Recognition of a DUF3109 family protein by a helical minibinder

An arginine on a strand of the target stood at the heart of this site, offering its side chain to the backbone of an incoming binder. Around it lay aromatic side chains and loops bearing several acidic residues. The target was a DUF3109 family protein from the Bacteroidota/Chlorobiota group, possibly a single domain of it, and the binder was a minibinder of 69 residues. All structures and binding outcomes described here were computed, and none came from an assay.

Target sequence: MAQNYQIDSQLSEVRFICDLDKCKGACCTIYGDTGAPLLEEELELIAKNLDAAKEYLSERSLRYLDKYGFWMKDDLSGYATKCIRNQDCVLVYYEGDVAKCSLEKAYFQGKSDFRKPISCHLFPIRIRDNKIVYEEFHVCKPALELGEQEDLKVYQFLKEPIIRKFGDKFYDEMDSFFEKKLNK

Starting binder sequence: MRPLTEKEQKLFNRLNELLKLFESGEATEDDAFEVEKYEKAYGPHFIEGSTRVSEILKILHKKIEEFRQ

That arginine was Arg128. In the starting model it hydrogen-bonded to the backbone of the binder's second helix and the following loop, while the loop paired with the backbone of target Ile127 and Asp129. The binder's first helix lay against target Asp75 and Leu76. Every mutation below was in the binder, and each variant was compared with the working design, the best obtained up to that point.

1. Variant T51W had a predicted affinity similar to that of the starting design. At the beginning of the binder's third helix, Thr51 had hydrogen-bonded to target Asp129 through both backbone and side chain. Tryptophan kept only the backbone bond, and its ring found no packing partner. The threonine hydroxyl therefore seemed dispensable, and the starting design was retained.

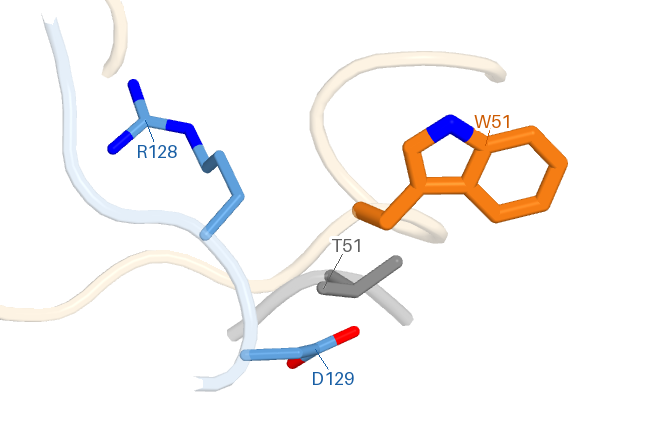
T51W beside target Arg128 and Asp129, with the old side chain in gray, the new one in orange and target residues in blue. Here and below, any dashes link polar atoms that lie close in one sampled model; some don't hold up in repeat predictions, and the text doesn't count them.

2. F46N amounted to an upgrade in predicted binding. In the binder's loop, asparagine gave up the packing of Phe46 against target Ser77 but preserved the backbone bond to Arg128. Elsewhere, binder Phe33 and Lys37 came against target Tyr31, and binder Glu39 against target Phe137, while a few other contacts lapsed. A smaller, polar residue may have let the second helix settle more favorably. This variant became the working design.

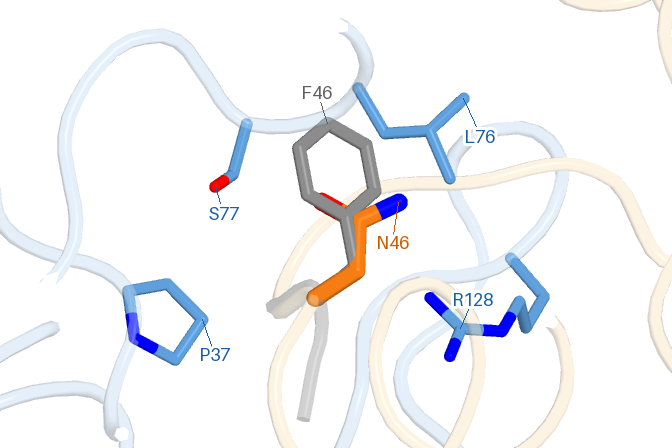
F46N with target Pro37, Leu76, Ser77 and Arg128.

3. With I47V and S50E together, binding was predicted to be severely compromised. Binder Ile47 had rested on target Ile118, Ser119, Arg126 and Ile127, with its backbone bonded to Ile127 and Arg128, whereas binder Ser50 only grazed target Arg128 and Asp129. The variant could not be placed reliably on the target. Shortening a well-packed side chain or putting an acid near Asp129 could each have contributed, and neither mutation was kept.

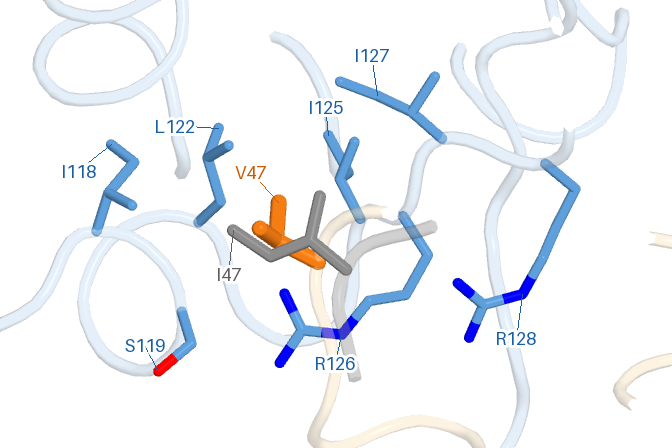
I47V among target Ile118, Ser119, Leu122, Arg126, Ile127 and Arg128.

4. When the binder took on G43A and H45A, the result was a loss of predicted binding. Both lay in the second helix, where Gly43 had made a backbone bond to target Arg128, and His45 had bonded to the backbone of target Cys27 and Gly35 while leaning on Ala36 and Pro37. No dependable binding geometry emerged. Alanine could not supply the imidazole's hydrogen bonds, a plausible cause, although the mutations were not tested apart. Both were dropped.

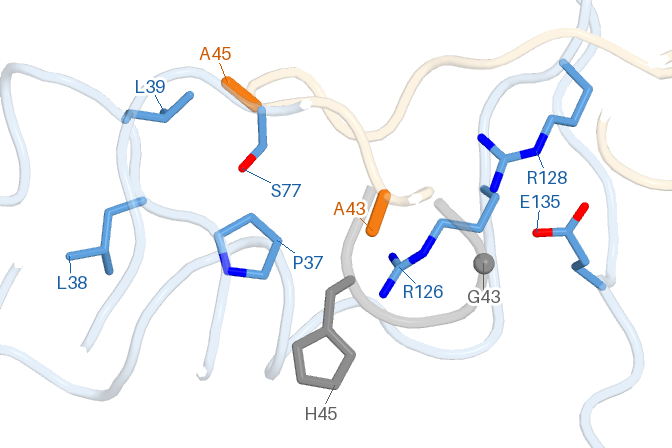
G43A and H45A laid onto the earlier design's pose, with target Pro37, Ser77, Arg126, Arg128 and Glu135.

5. F33L made no appreciable difference to computed binding. Leucine, in the binder's second helix, lay against target Tyr31 as the phenylalanine had, and binder Lys40 picked up a contact with target Gly32. The tyrosine apparently did not require an aromatic partner. The working design kept Phe33.

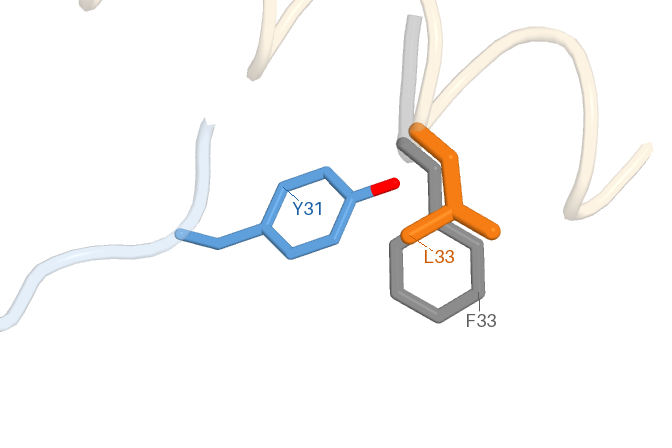
F33L against target Tyr31.

6. The variant carrying P44L and I47L had a far lower predicted affinity than the working design. Binder Pro44 had sat against target Phe123 and Phe137, with a backbone bond to Arg126, and binder Ile47 had occupied the neighboring surface around target Ile118 and Ile127. The model gave no trustworthy placement for the variant. Both mutations preserved hydrophobicity, which suggested a problem of shape or backbone conformation at one position or both. The pair was set aside.

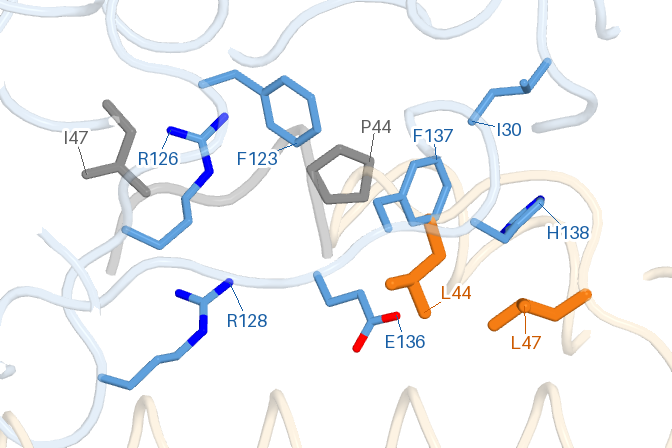
P44L and I47L laid onto the earlier design's pose, with target Ile30, Phe123, Arg126, Arg128 and Phe137.

7. K7Y was a downgrade in modelled binding. From the binder's first helix, Lys7 had donated a hydrogen bond to the backbone of target Asp75; tyrosine packed against Leu76 instead. Binder Gly43 and Ser54 also lost their bonds to target Arg128, and binder Glu39 left target Phe137. A flexible cation probably suited this acidic loop better than a ring did, and Lys7 stayed.

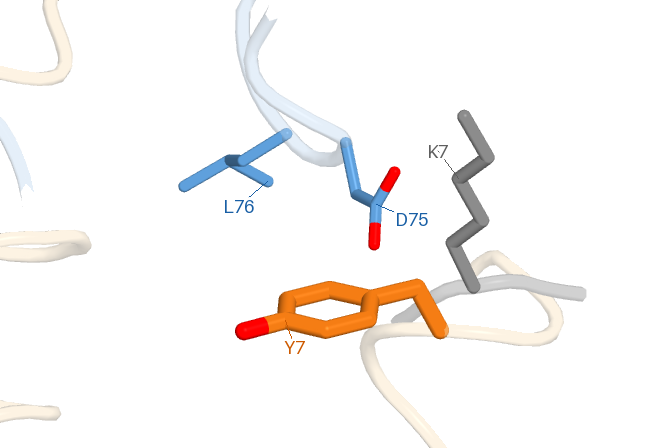
K7Y near target Asp75 and Leu76.

8. With E48D and T51E in place, binding was expected to improve. Binder Asp48 touched target Ile127 just as the longer glutamate had. Binder Glu51 lost the threonine's hydrogen bonds to target Asp129 and brought a like charge close to it, ordinarily a liability. The contacts did not explain the gain, and neither mutation could be credited alone. Both entered the working design.

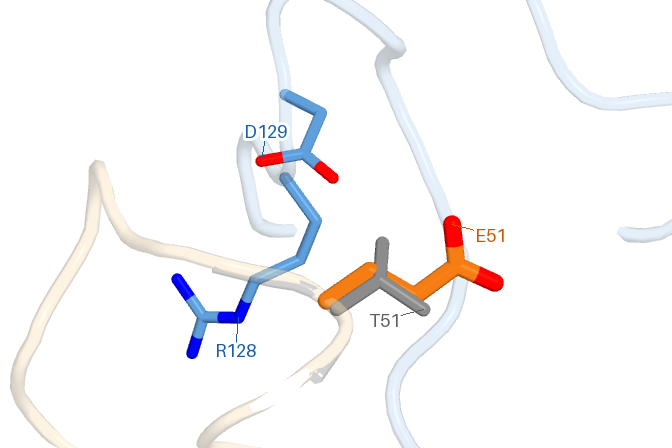
T51E beside target Arg128 and Asp129.

9. Introducing G43V and P44L produced an improvement in predicted binding. Binder Val43 packed against target Phe123, Glu135 and Phe137, and its backbone bonded to Arg126 in place of Arg128. Binder Leu44 kept the proline's contacts, reached target Cys27 and Ile30, and added a backbone bond to Ser119. Fuller coverage of the two phenylalanines and their surroundings probably outweighed a few losses elsewhere, and both mutations were carried forward. Since leucine was acceptable at position 44, at least beside Val43, suspicion for variant 6 shifted toward I47L.

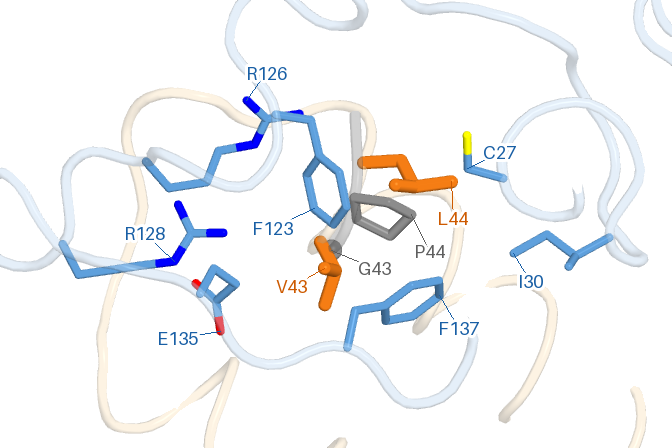
G43V and P44L with target Cys27, Ile30, Phe123, Arg126, Glu135 and Phe137.

10. F33I left predicted binding essentially as it was. Isoleucine maintained the contact with target Tyr31, and small shifts elsewhere, including renewed bonds from binder Ser54 to target Arg128 and Glu135, brought no net benefit. As in variant 5, an aliphatic side chain seemed to serve as well as the ring. The mutation was not adopted.

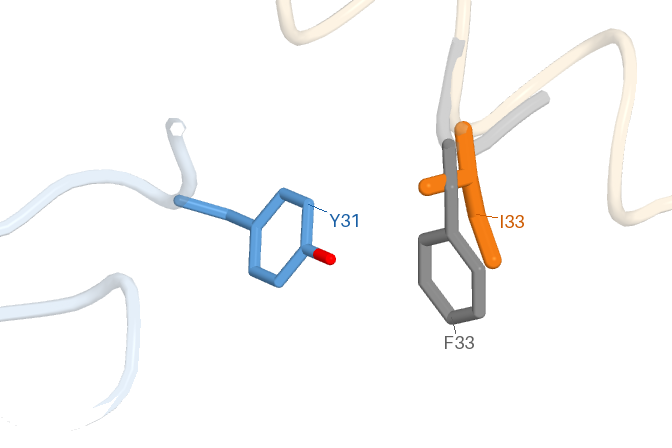
F33I against target Tyr31.

11. The variant with I47G and H61Q had a lower predicted affinity than the working design. In the binder's third helix, Gln61 rested on target His138 as the histidine had. Gly47, however, gave up the isoleucine's packing and backbone bonds, and only brushed target Ile127 and Arg128. Neighboring contacts rearranged, with binder Leu44 leaving target Ile30 and Phe137. The vacated surface at position 47 was the likelier cause, and the working design was unchanged.

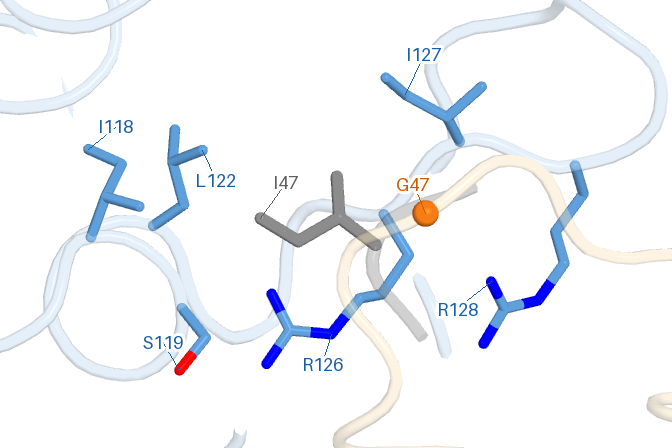
I47G with target Ile118, Ser119, Leu122, Arg126, Ile127 and Arg128.

12. A41K counted as an upgrade to computed binding. Ala41, in the binder's second helix, had touched only target Leu76. Lysine kept that contact, packed along Thr34 and Asp74, and formed salt bridges with Asp33 and Asp74, while binder Lys37 relinquished its own bridge to Asp33. A long hydrocarbon stem ending in a positive charge appeared well matched to a leucine flanked by acids. Lys41 joined the working design.

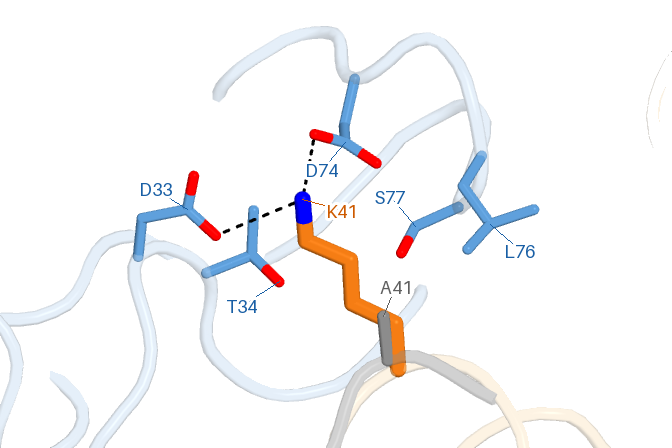
A41K with target Asp33, Thr34, Asp74, Leu76 and Ser77.

13. With E39K, binding was predicted to be compromised. Lysine preserved the packing of binder Glu39 on target Phe137 and added packing and a hydrogen bond with His138, while binder Glu36 withdrew from target Tyr31. The local contacts, richer than before, did not account for the decline. Glu39 was retained.

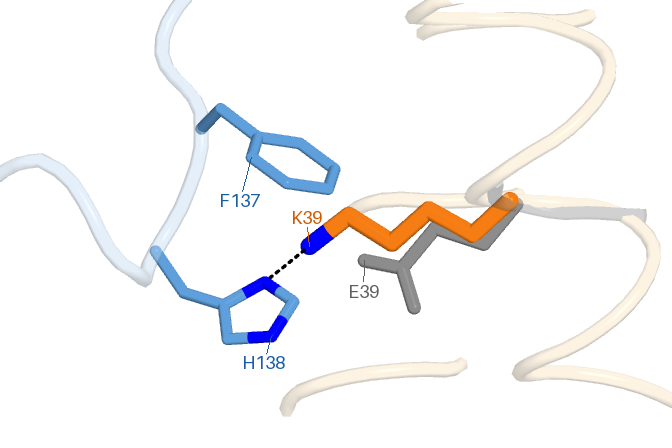
E39K beside target Phe137 and His138.

14. When the binder took on K40E and L44Q, the result was a large loss of predicted binding. Binder Lys40 had donated hydrogen bonds to the backbone of target Ile30 and Thr34, and binder Leu44 had covered target Cys27, Phe123 and Phe137. The variant had no convincing modelled position. A carboxylate cannot donate to backbone carbonyls, and an amide is a poor match for a nonpolar patch, so either mutation could have been responsible. Both were discarded.

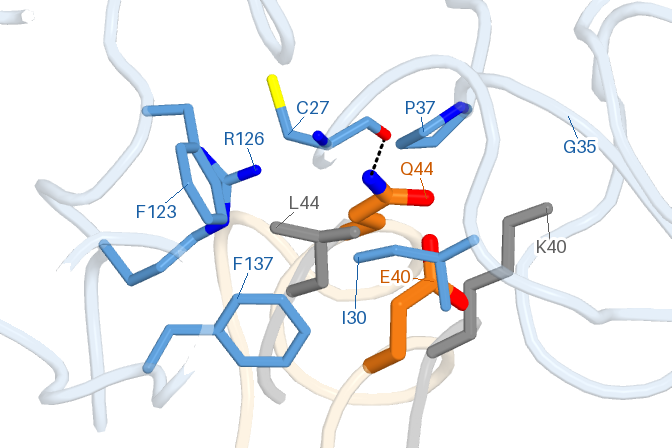
K40E and L44Q with target Cys27, Ile30, Gly35, Phe123, Arg126 and Phe137.

15. K7R and K41D together made predicted binding much weaker. Binder Arg7 preserved the hydrogen bond to the backbone of target Asp75. Binder Asp41 bonded to target Thr34 but forfeited the lysine's salt bridges and packing, and set a negative charge near Asp33. The charge reversal was the more probable cause, even though binder Lys37 recovered its bridge to that aspartate. Neither mutation was kept.

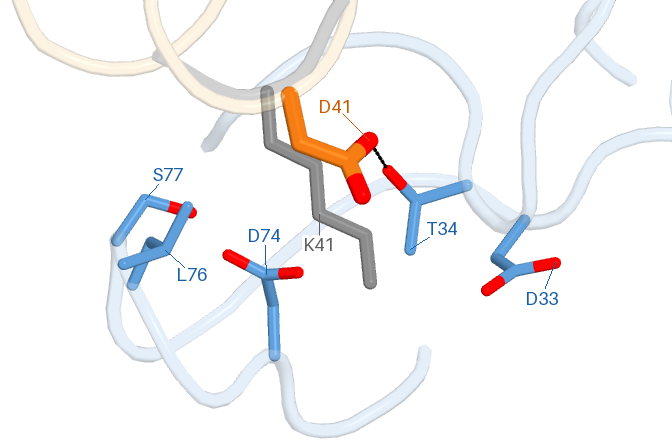
K41D with target Asp33, Thr34, Asp74, Leu76 and Ser77.

16. The variant combining E39Q and K41Y had a lower predicted affinity than the working design. Binder Gln39 made only glancing contact with target Phe137 and His138. Binder Tyr41 packed on target Leu76 and Ser77 and bonded to the Leu76 backbone, but could not replace the salt bridges to Asp33 and Asp74. This agreed with a preference for positive charge at position 41, although E39Q may have shared in the loss. The pair was not taken forward.

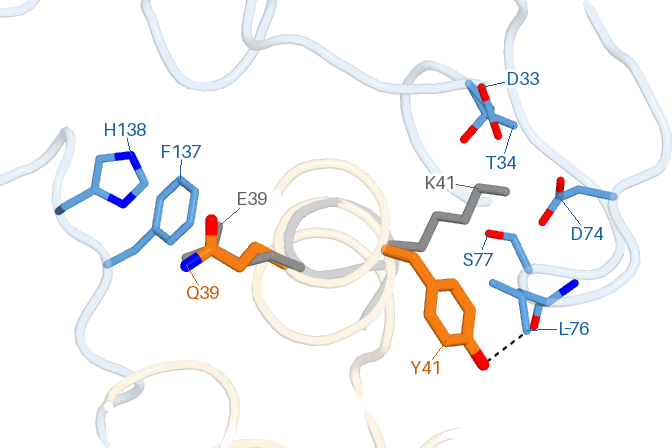
E39Q and K41Y with target Asp33, Asp74, Leu76, Ser77, Phe137 and His138.

17. L11A was a roughly neutral mutation for predicted binding. Alanine, in the binder's first helix, no longer reached target Leu76, but binder Tyr42 came against it. Binder Lys7 traded its hydrogen bond to target Asp75 for packing, and Lys37 took over from Lys41 as the partner of target Asp33. Such compensation may have made Leu11 dispensable. The working design stayed as it was.

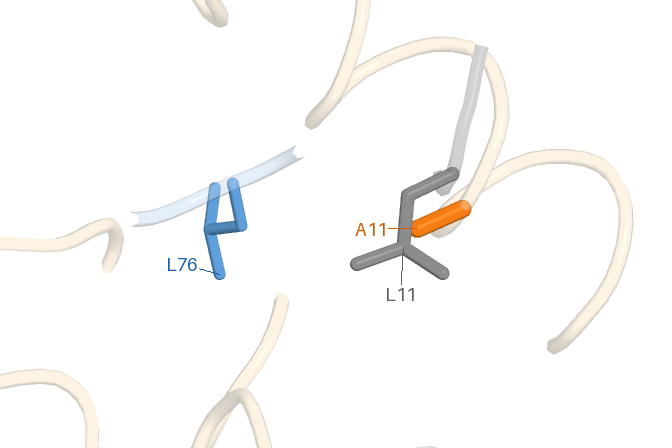
L11A near target Leu76.

The best design overall was variant 12, which carried A41K, G43V, P44L, F46N, E48D and T51E. Its modelled interface was obtained with confidence, and it was predicted to bind far better than the starting design.

Final binder sequence: MRPLTEKEQKLFNRLNELLKLFESGEATEDDAFEVEKYEKKYVLHNIDGSERVSEILKILHKKIEEFRQ

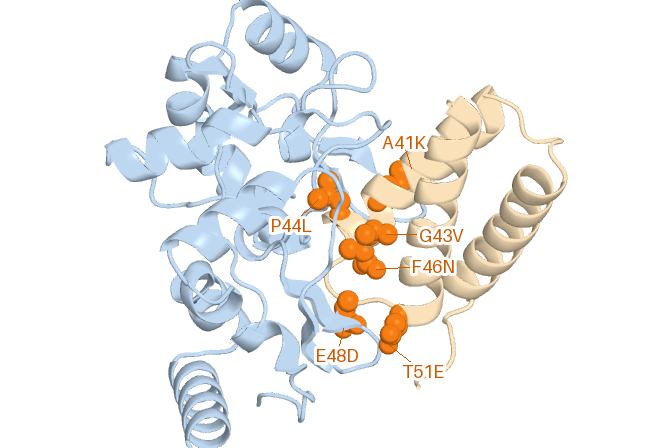
The final complex, with the target in pale blue, the binder in pale orange and the side chains that differ from the start as orange spheres.

For this target, the predictions favored an interface carried by binder positions 40 to 49, with backbone hydrogen bonds to target Arg126, Ile127, Arg128 and Asp129. They favored isoleucine at position 47, against target Ile118, Leu122 and Ile127; every variant that replaced it lost ground, although each carried a second mutation. Valine and leucine at positions 43 and 44 together suited the surface around target Phe123 and Phe137. On the acidic side of the site, lysine was preferred at position 41, between target Asp33 and Asp74, and lysines at positions 7 and 40 supplied donors to the target's backbone. His45 and Glu39 appeared worth preserving, asparagine was preferred to phenylalanine at position 46, and Asp48 with Glu51 was favored as a pair for reasons that remained unclear.

Position 33 accepted each hydrophobic residue tried, and position 11 tolerated alanine. The predictions argued against tyrosine at position 7 and lysine at position 39 and, on the evidence of paired mutations, against acids at positions 40 and 41, a polar residue at position 44, and any change in the size or branching of the side chain at position 47.